The binder, an antibody Fv, covered a lysine- and arginine-rich surface of an archaeal periplasmic divalent cation tolerance protein. This surface comprised one face of a helix, the end of a second helix and the loop that followed it. All structures and outcomes here were predicted, and none was backed by a measurement of affinity.

Target sequence: MIIVYTTCSSRKEAEKISMSLLRKKLAGCCNVFPVASAYLWKGKIEKAKEHSIIIKTSGKNFSAVEREIKRLNSYKIPCIEGWDVAHAEHNYASWFDRELKGAGKGREATGNRWKK

Starting design: VH: QVQLQQSDAELVKPGASVKISCKASGYTFANYRMHWAKQKPEQGLEWIGYIFAYNGDTKYNEKFKGKATLTADKSSSTAYMQLNSLTSEDSAVYFCKRGPDDHWGQGTTLTVSS VL: DIQMTQSPASLSVSVGETVTITCRASENIIGDLAWYQQKQGKSPQLLVYAADFLDDGVPSRFSGSGSGTQYSLKINSLQSEDFGSYYCQHDLNYPETFGGGTRLEIK

Predicted starting complex, target first:
Amino acid sequence: MIIVYTTCSSRKEAEKISMSLLRKKLAGCCNVFPVASAYLWKGKIEKAKEHSIIIKTSGKNFSAVEREIKRLNSYKIPCIEGWDVAHAEHNYASWFDRELKGAGKGREATGNRWKK
Amino acid sequence: QVQLQQSDAELVKPGASVKISCKASGYTFANYRMHWAKQKPEQGLEWIGYIFAYNGDTKYNEKFKGKATLTADKSSSTAYMQLNSLTSEDSAVYFCKRGPDDHWGQGTTLTVSS
Amino acid sequence: DIQMTQSPASLSVSVGETVTITCRASENIIGDLAWYQQKQGKSPQLLVYAADFLDDGVPSRFSGSGSGTQYSLKINSLQSEDFGSYYCQHDLNYPETFGGGTRLEIK
């Protein structure tokens, strides 16, 4: 499991990206939240109000997630960063893995309680 | 607040060209695509294309290649659409909009009349 | 190019009625669909994005639904200010085509 982090110019854009990733089963979970950004630009501190997405997915999906974010993000060079998840609660991790494998195995029902 | 202010209505002769402007404020103009759409009362809305103000990259609906030329001036935060070889079929209201689903200009009415 | 087929083309209804406008895409657009309301002489105003998200300030009597190639805008308990034209648009790829529109007239 990895987390992919990105920032967007608006809540609507972040929600569009999140729903696209979930509907395509490129992510199992997306968390959208407002952020107050501050950054260095040409020796000055610049500020912006943005929205961030925490995207929970598998490492194999990173390139597909990156392409989809680039397709939908209005920024020229969007922030797209991946982090390995060192620890996850085992029931959550198991549920998460099953949801993402459903994209390649959507034709297979494995039982009535495969989610936690 | 995001605002897109379009130029005034135009009355022009067939065969002429016109340049419609869309001045942006309330956001970083260079970081967004500016889209254009055409609306005729009987034909609804048509997407014309976009310009990415950062580098001038454009994408056009094939229907409008050769008819429309999209440009942008980063220093004035203004996008432009030039329409060439005007005919009565070009009489419409033209809108600029920032990205899909976001903000629209007020529209510019173009009337092509002999 | 993805074709958007919108129906009905026009509709006359009374205040308080429930209406449904439909939009069919020629191929799967994966929920990349918006609904707009347009009043006479004004620019389109966003109602719904990503198929089923209401834009800020849109009354809860509006709702979007659908998936794949079939999408709907529903207006519960129609109000007099709801008359006008309605358009769907996809933004899956370019060109970002619109539906033909639905003129909603208050009887």

Residues were numbered sequentially along each chain, without a standard antibody scheme. At the start, the light chain lay along the target helix from Arg11 to Lys24 and reached Arg71, while the heavy chain met Ser9, Lys12, Lys16, Ser74 and Lys76. Each variant was made from the current lead, initially the starting design, and compared with it.

## Variant 1: light-chain 30 and 91

Changing light-chain Ile30 to Leu and Asp91 to Arg was disfavored by the calculation. Ile30, in CDR-L1, had rested against the target's Arg23 and Lys24, and Asp91, in CDR-L3, had formed a salt bridge with its Lys16. The variant could not be placed reliably on the target. An arginine facing a lysine was a plausible cause, although the two changes were not separated.

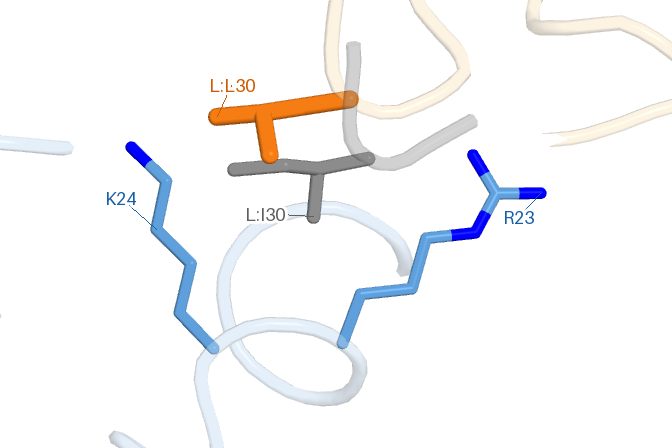
Light-chain Ile30 to Leu beside target Arg23 and Lys24, with the old side chain gray, the new one orange and target residues blue. Dashes in these pictures mark polar contacts in a single prediction; the text follows the consensus of the predictions, so the two can differ.

## Variant 2: light-chain 53

The calculation disfavored light-chain Phe53 to Lys. The CDR-L2 ring had lain against the target's Glu15 and Met19, and with lysine the binding geometry became uncertain. Although lysine could in principle pair with Glu15, it probably covered the methionine less well and brought positive charge to an already basic helix.

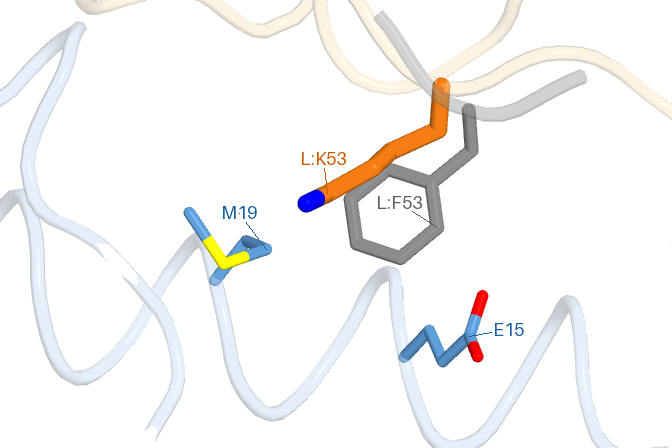
Light-chain Phe53 to Lys, with target Glu15 and Met19.

## Variant 3: light-chain 91

Light-chain Asp91 to Ser, made alone, was disfavored, and no dependable arrangement of the complex emerged. Serine was small and polar but could not replace the salt bridge to the target's Lys16. Both variants that removed this carboxylate had fared worse, suggesting that the negative charge itself mattered.

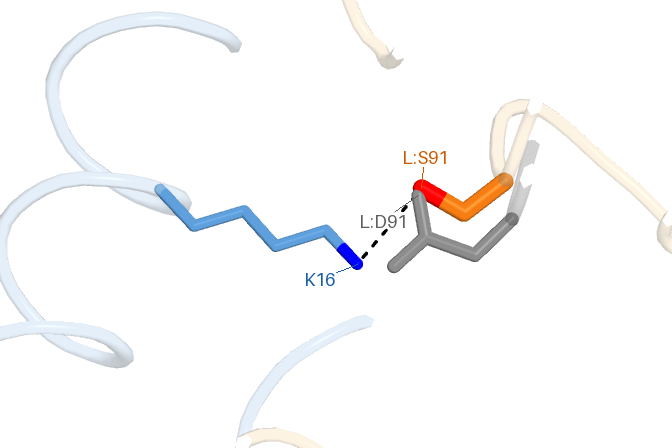
Light-chain Asp91 to Ser, with target Lys16.

## Variant 4: light-chain 30

With light-chain Ile30 changed to Asp, the design was disfavored and its position on the target was left unresolved. An acid might have seemed suited to the target's Arg23 and Lys24, but these side chains also have long hydrocarbon stems. Isoleucine had leaned on both residues, and the short aspartate probably could not supply that nonpolar contact.

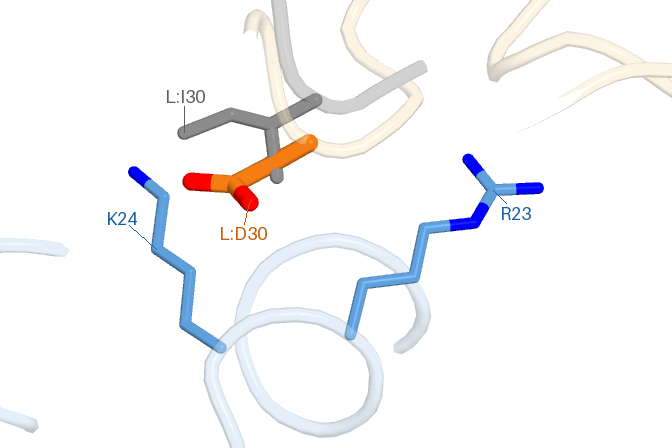
Light-chain Ile30 to Asp, with target Arg23 and Lys24.

## Variant 5: heavy-chain 32 and light-chain 92

Heavy-chain Tyr32 to His together with light-chain Leu92 to Glu was favored by the calculation, and both were carried forward in the new lead. In CDR-H1, histidine kept the tyrosine's contact with the target's Ser74 but gave up its packing and hydrogen bond with Ser9. In CDR-L3, glutamate preserved a backbone hydrogen bond to the target's Arg71 and added a salt bridge to Lys24. That charge pair was an attractive explanation, though neither change was tested alone.

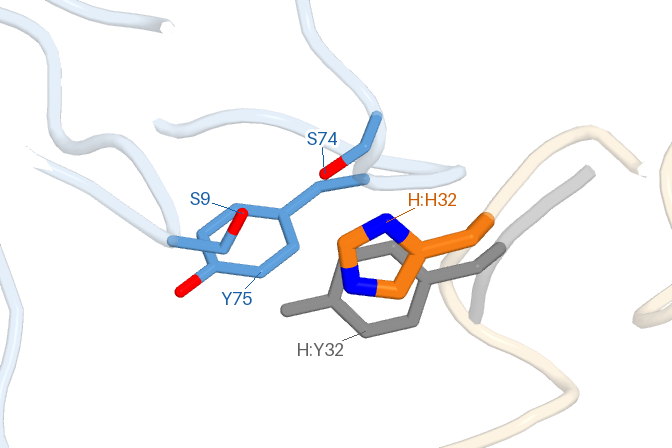
Heavy-chain Tyr32 to His, with target Ser9, Ser74 and Tyr75.

## Variant 6: light-chain 31 and 53

The pairing of light-chain Gly31 to Trp and Phe53 to Tyr was strongly disfavored. Gly31 had made a backbone hydrogen bond to the target's Arg23, while Phe53 had covered Glu15 and Met19. No trustworthy model of the complex remained. Tryptophan may have crowded a close backbone approach, but the added hydroxyl at position 53 could also have contributed.

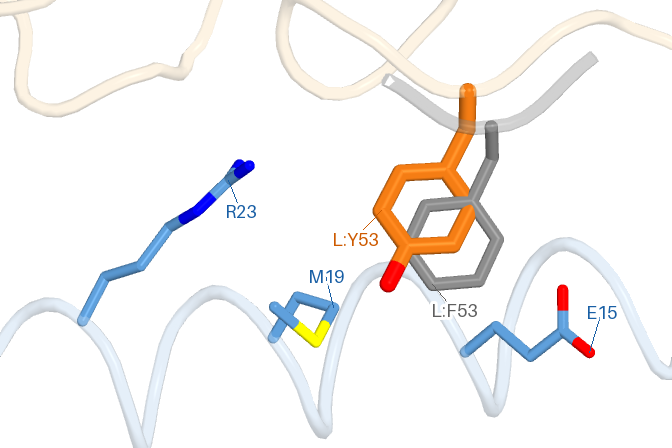
Light-chain Phe53 to Tyr, with target Glu15, Met19 and Arg23.

## Variant 7: light-chain 31

Light-chain Gly31 to Phe came out disfavored. The new ring lay against the target's Arg23, and neighboring light-chain Asp32 gained a salt bridge to Lys24, but the backbone hydrogen bond to Arg23 disappeared. The added contacts apparently did not repay the loss of the close fit that glycine had allowed.

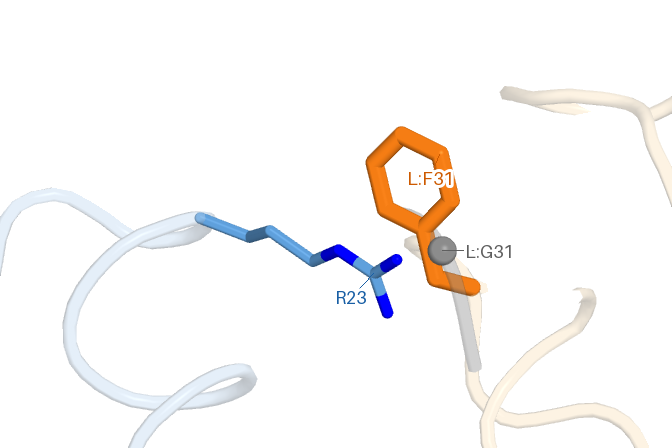
Light-chain Gly31 to Phe, with target Arg23.

## Variant 8: light-chain 49

The calculation weighed heavily against light-chain Tyr49 to Trp. This framework tyrosine had hydrogen-bonded to the target's Arg11 and Glu15 while resting on Lys12, and with tryptophan the Fv had no well-defined placement. Tryptophan kept the aromatic character but was wider and lacked the hydroxyl, so it probably could not reproduce the same polar contacts.

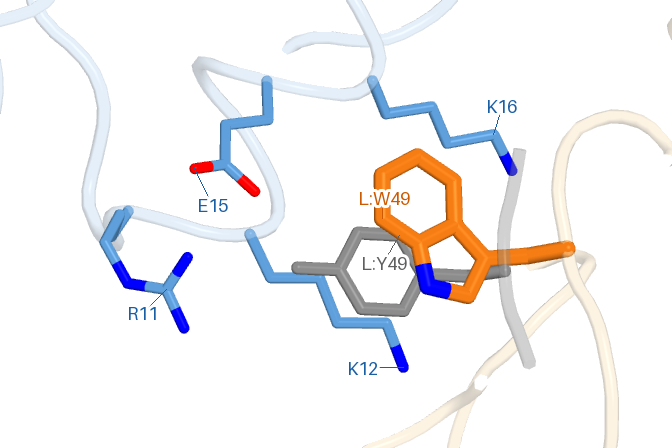
Light-chain Tyr49 to Trp, with target Arg11, Lys12, Glu15 and Lys16.

## Variant 9: heavy-chain 31 and 32

Changing heavy-chain Asn31 to Asp and returning His32 to Tyr was disfavored. Aspartate kept the asparagine's contact with the target's Tyr75 and added a backbone hydrogen bond to Ser74. Tyrosine recovered its hydrogen bond to Ser9 but lacked the histidine's packing against Ser74. These contacts did not readily explain the decline, and added hydrogen bonds were no guarantee of improvement.

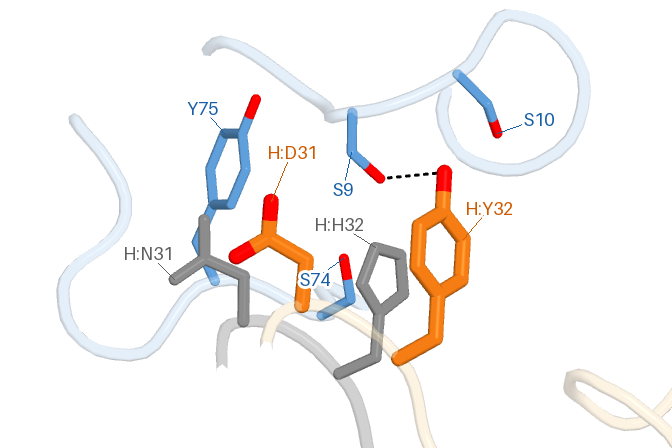
Heavy-chain His32 to Tyr and Asn31 to Asp, with target Ser9, Ser10, Ser74 and Tyr75.

## Variant 10: light-chain 50

Light-chain Ala50 to Asp was disfavored by a wide margin. The CDR-L2 alanine had made a backbone hydrogen bond to the target's Arg23, whereas the aspartate variant gave no credible docking geometry. A carboxylate this close to the helix may have been cramped and cut off from water, or repelled by the target's Glu15.

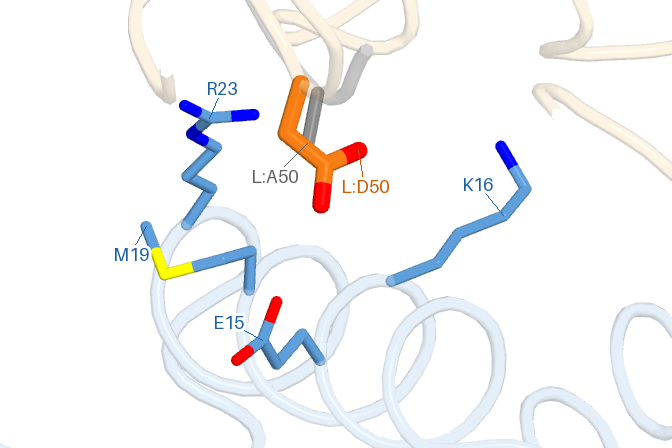
Light-chain Ala50 to Asp, with target Glu15, Lys16, Met19 and Arg23.

## Variant 11: light-chain 31

Light-chain Gly31 to Pro was also strongly disfavored, leaving the modelled interface in doubt. Proline restricts backbone angles and may have distorted the stretch that hydrogen-bonded to the target's Arg23. Together with the aromatic replacements, this suggested that the position relied on glycine's small size and flexibility.

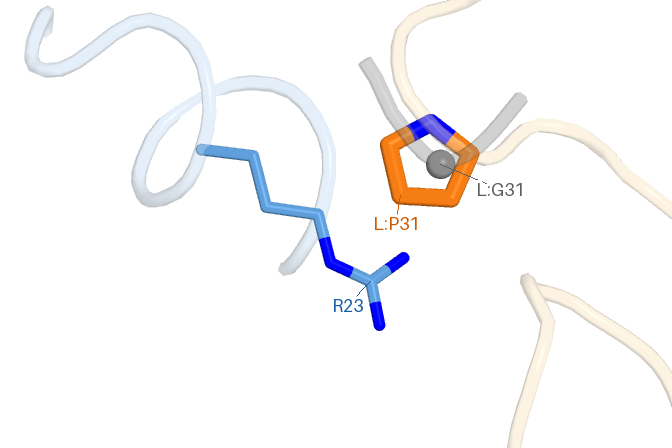
Light-chain Gly31 to Pro, with target Arg23.

## Variant 12: light-chain 50 and 53

The calculation was essentially indifferent to light-chain Ala50 to Ser combined with Phe53 to Leu, and the current lead was retained. Serine kept the backbone hydrogen bond to the target's Arg23 and picked up contact with Met19. Leucine still touched Glu15 but no longer reached Met19, so one change may have offset the other.

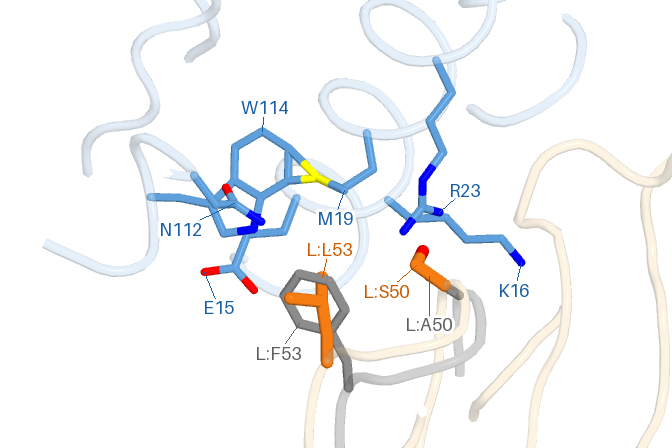
Light-chain Ala50 to Ser and Phe53 to Leu, with target Glu15, Lys16, Met19, Arg23, Asn112 and Trp114.

## Variant 13: heavy-chain 52

Heavy-chain Phe52 to His was strongly favored and became part of the current lead. In CDR-H2, phenylalanine had simply lain against the target's Lys76. Histidine kept that contact and added a hydrogen bond to the backbone of Ser74. Heavy-chain Asn31 also gained a backbone hydrogen bond to Ser74, and heavy-chain Asn55 came against Lys76. A ring able to both pack and hydrogen-bond appeared to seat the heavy chain better on this loop, where the target's backbone was accessible.

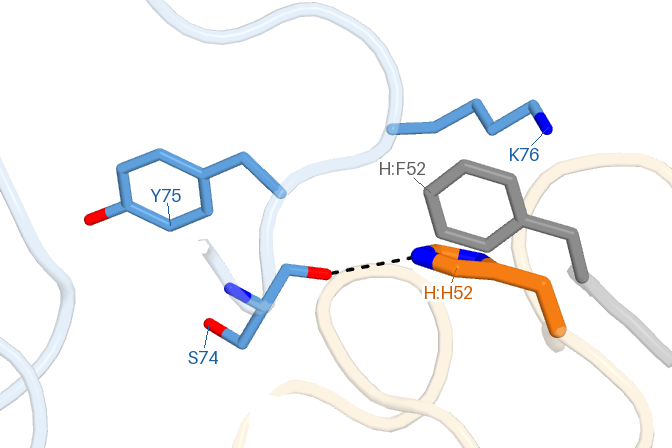
Heavy-chain Phe52 to His, with target Ser74, Tyr75 and Lys76.

## Variant 14: light-chain 30 and 32

The calculation favored light-chain Ile30 to Tyr with Asp32 to Asn, and the pair was carried forward. Tyrosine maintained the packing against the target's Arg23 and Lys24. Asp32 had formed a salt bridge with the target's Arg71 but sat near its like-charged Glu68, whereas asparagine hydrogen-bonded to Ser20 instead. Heavy-chain Arg33 gained a hydrogen bond to the backbone of the target's Lys70, while light-chain Glu92 now lay near Glu68. Relief of repulsion at position 32 may have helped, but the gain could not be assigned to either change.

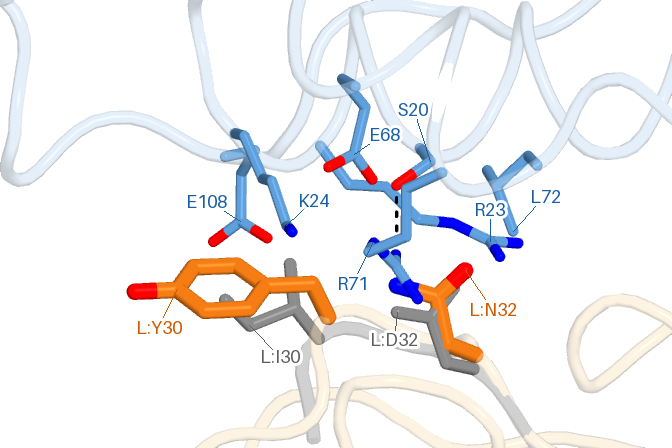
Light-chain Asp32 to Asn and Ile30 to Tyr, with target Ser20, Arg23, Lys24, Glu68, Arg71, Leu72 and Glu108.

## Variant 15: light-chain 30 and 92

Light-chain Tyr30 to Asn along with Glu92 to Tyr was heavily disfavored. Asn30 touched the target's Lys24 but no longer Arg23. Tyr92 kept the backbone hydrogen bond to Arg71 and lay against Lys24, but the glutamate's salt bridges to both were gone. Light-chain Asn32 also lost its hydrogen bond to Ser20. Together, these losses apparently outweighed any benefit from removing the charge near the target's Glu68.

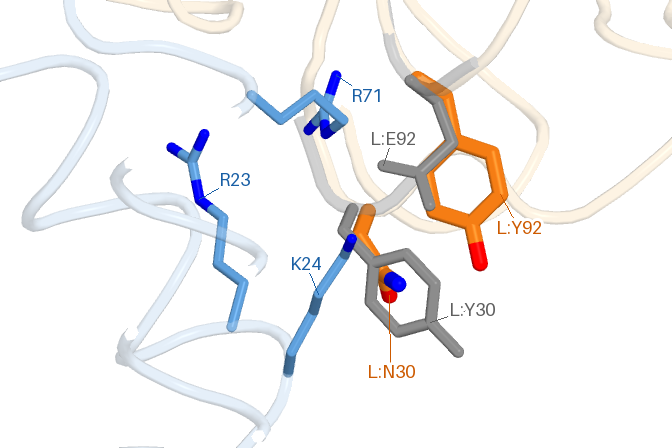
Light-chain Glu92 to Tyr and Tyr30 to Asn, with target Arg23, Lys24 and Arg71.

## Variant 16: heavy-chain 31

Heavy-chain Asn31 to Pro was disfavored by the calculation. Proline still touched the target's Tyr75, but the backbone hydrogen bond to Ser74 vanished, as did the packing of heavy-chain His32 on that serine. Heavy-chain Tyr54 gained contact with the target's Trp41, evidently too little to compensate. Proline's rigid backbone probably shifted CDR-H1 away from Ser74.

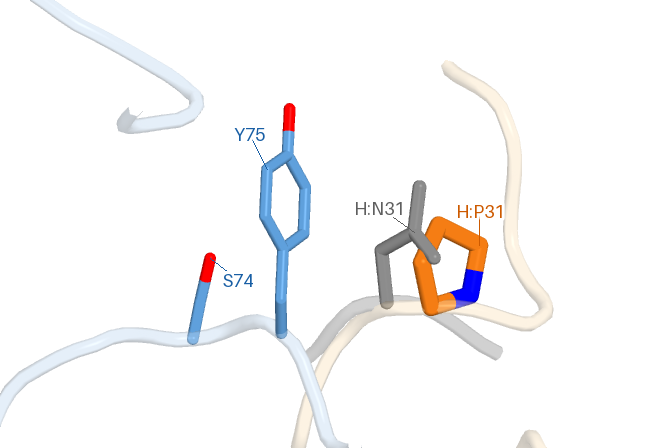
Heavy-chain Asn31 to Pro, with target Ser74 and Tyr75.

## What the predictions favored

The best design was variant 14, which had a confidently modelled interface and was strongly favored over the start. It carried heavy-chain Tyr32 to His and Phe52 to His, and light-chain Ile30 to Tyr, Asp32 to Asn and Leu92 to Glu.

Final design: VH: QVQLQQSDAELVKPGASVKISCKASGYTFANHRMHWAKQKPEQGLEWIGYIHAYNGDTKYNEKFKGKATLTADKSSSTAYMQLNSLTSEDSAVYFCKRGPDDHWGQGTTLTVSS VL: DIQMTQSPASLSVSVGETVTITCRASENIYGNLAWYQQKQGKSPQLLVYAADFLDDGVPSRFSGSGSGTQYSLKINSLQSEDFGSYYCQHDENYPETFGGGTRLEIK

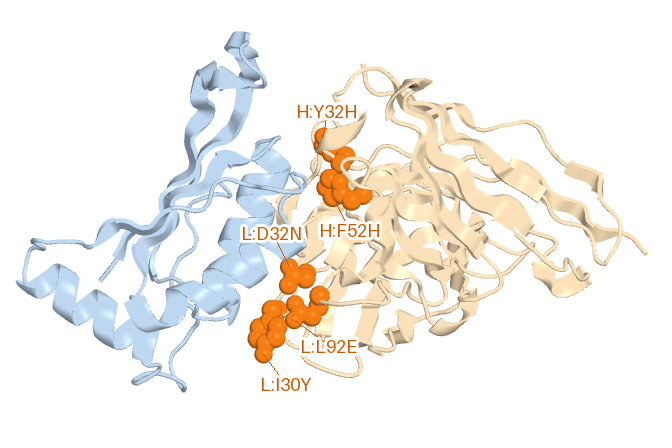
The whole final complex, with the target pale blue, the binder pale orange and side chains that differ from the start as orange spheres.

On the target's helical face, the predictions favored well-placed acids: light-chain Asp91 opposite Lys16 and, as part of a paired change, Glu92 between Lys24 and Arg71. Light-chain Asp52, Asp55 and Asp56 paired with the target's Arg23, Lys12 and Arg11, respectively, but were never varied. Acids were not welcome everywhere, since aspartate was disfavored at light-chain 30 and 50, and neutral Asn32 accompanied an improvement near the target's Glu68.

Shape mattered alongside charge. The preferred light chain had a sizeable uncharged residue at 30 against the target's Arg23 and Lys24, glycine at 31, tyrosine at 49, a small neutral residue at 50 and a hydrophobic one at 53. On the target's loop from Ser74 to Lys76, the calculation favored side chains that combined packing with hydrogen bonding, most clearly heavy-chain His52, supported by contacts from heavy-chain Asn31 and His32. The changes to avoid were bulk at light-chain 31, proline at position 31 of either chain, tryptophan at light-chain 49, lysine at light-chain 53 and loss of the acid facing the target's Lys16.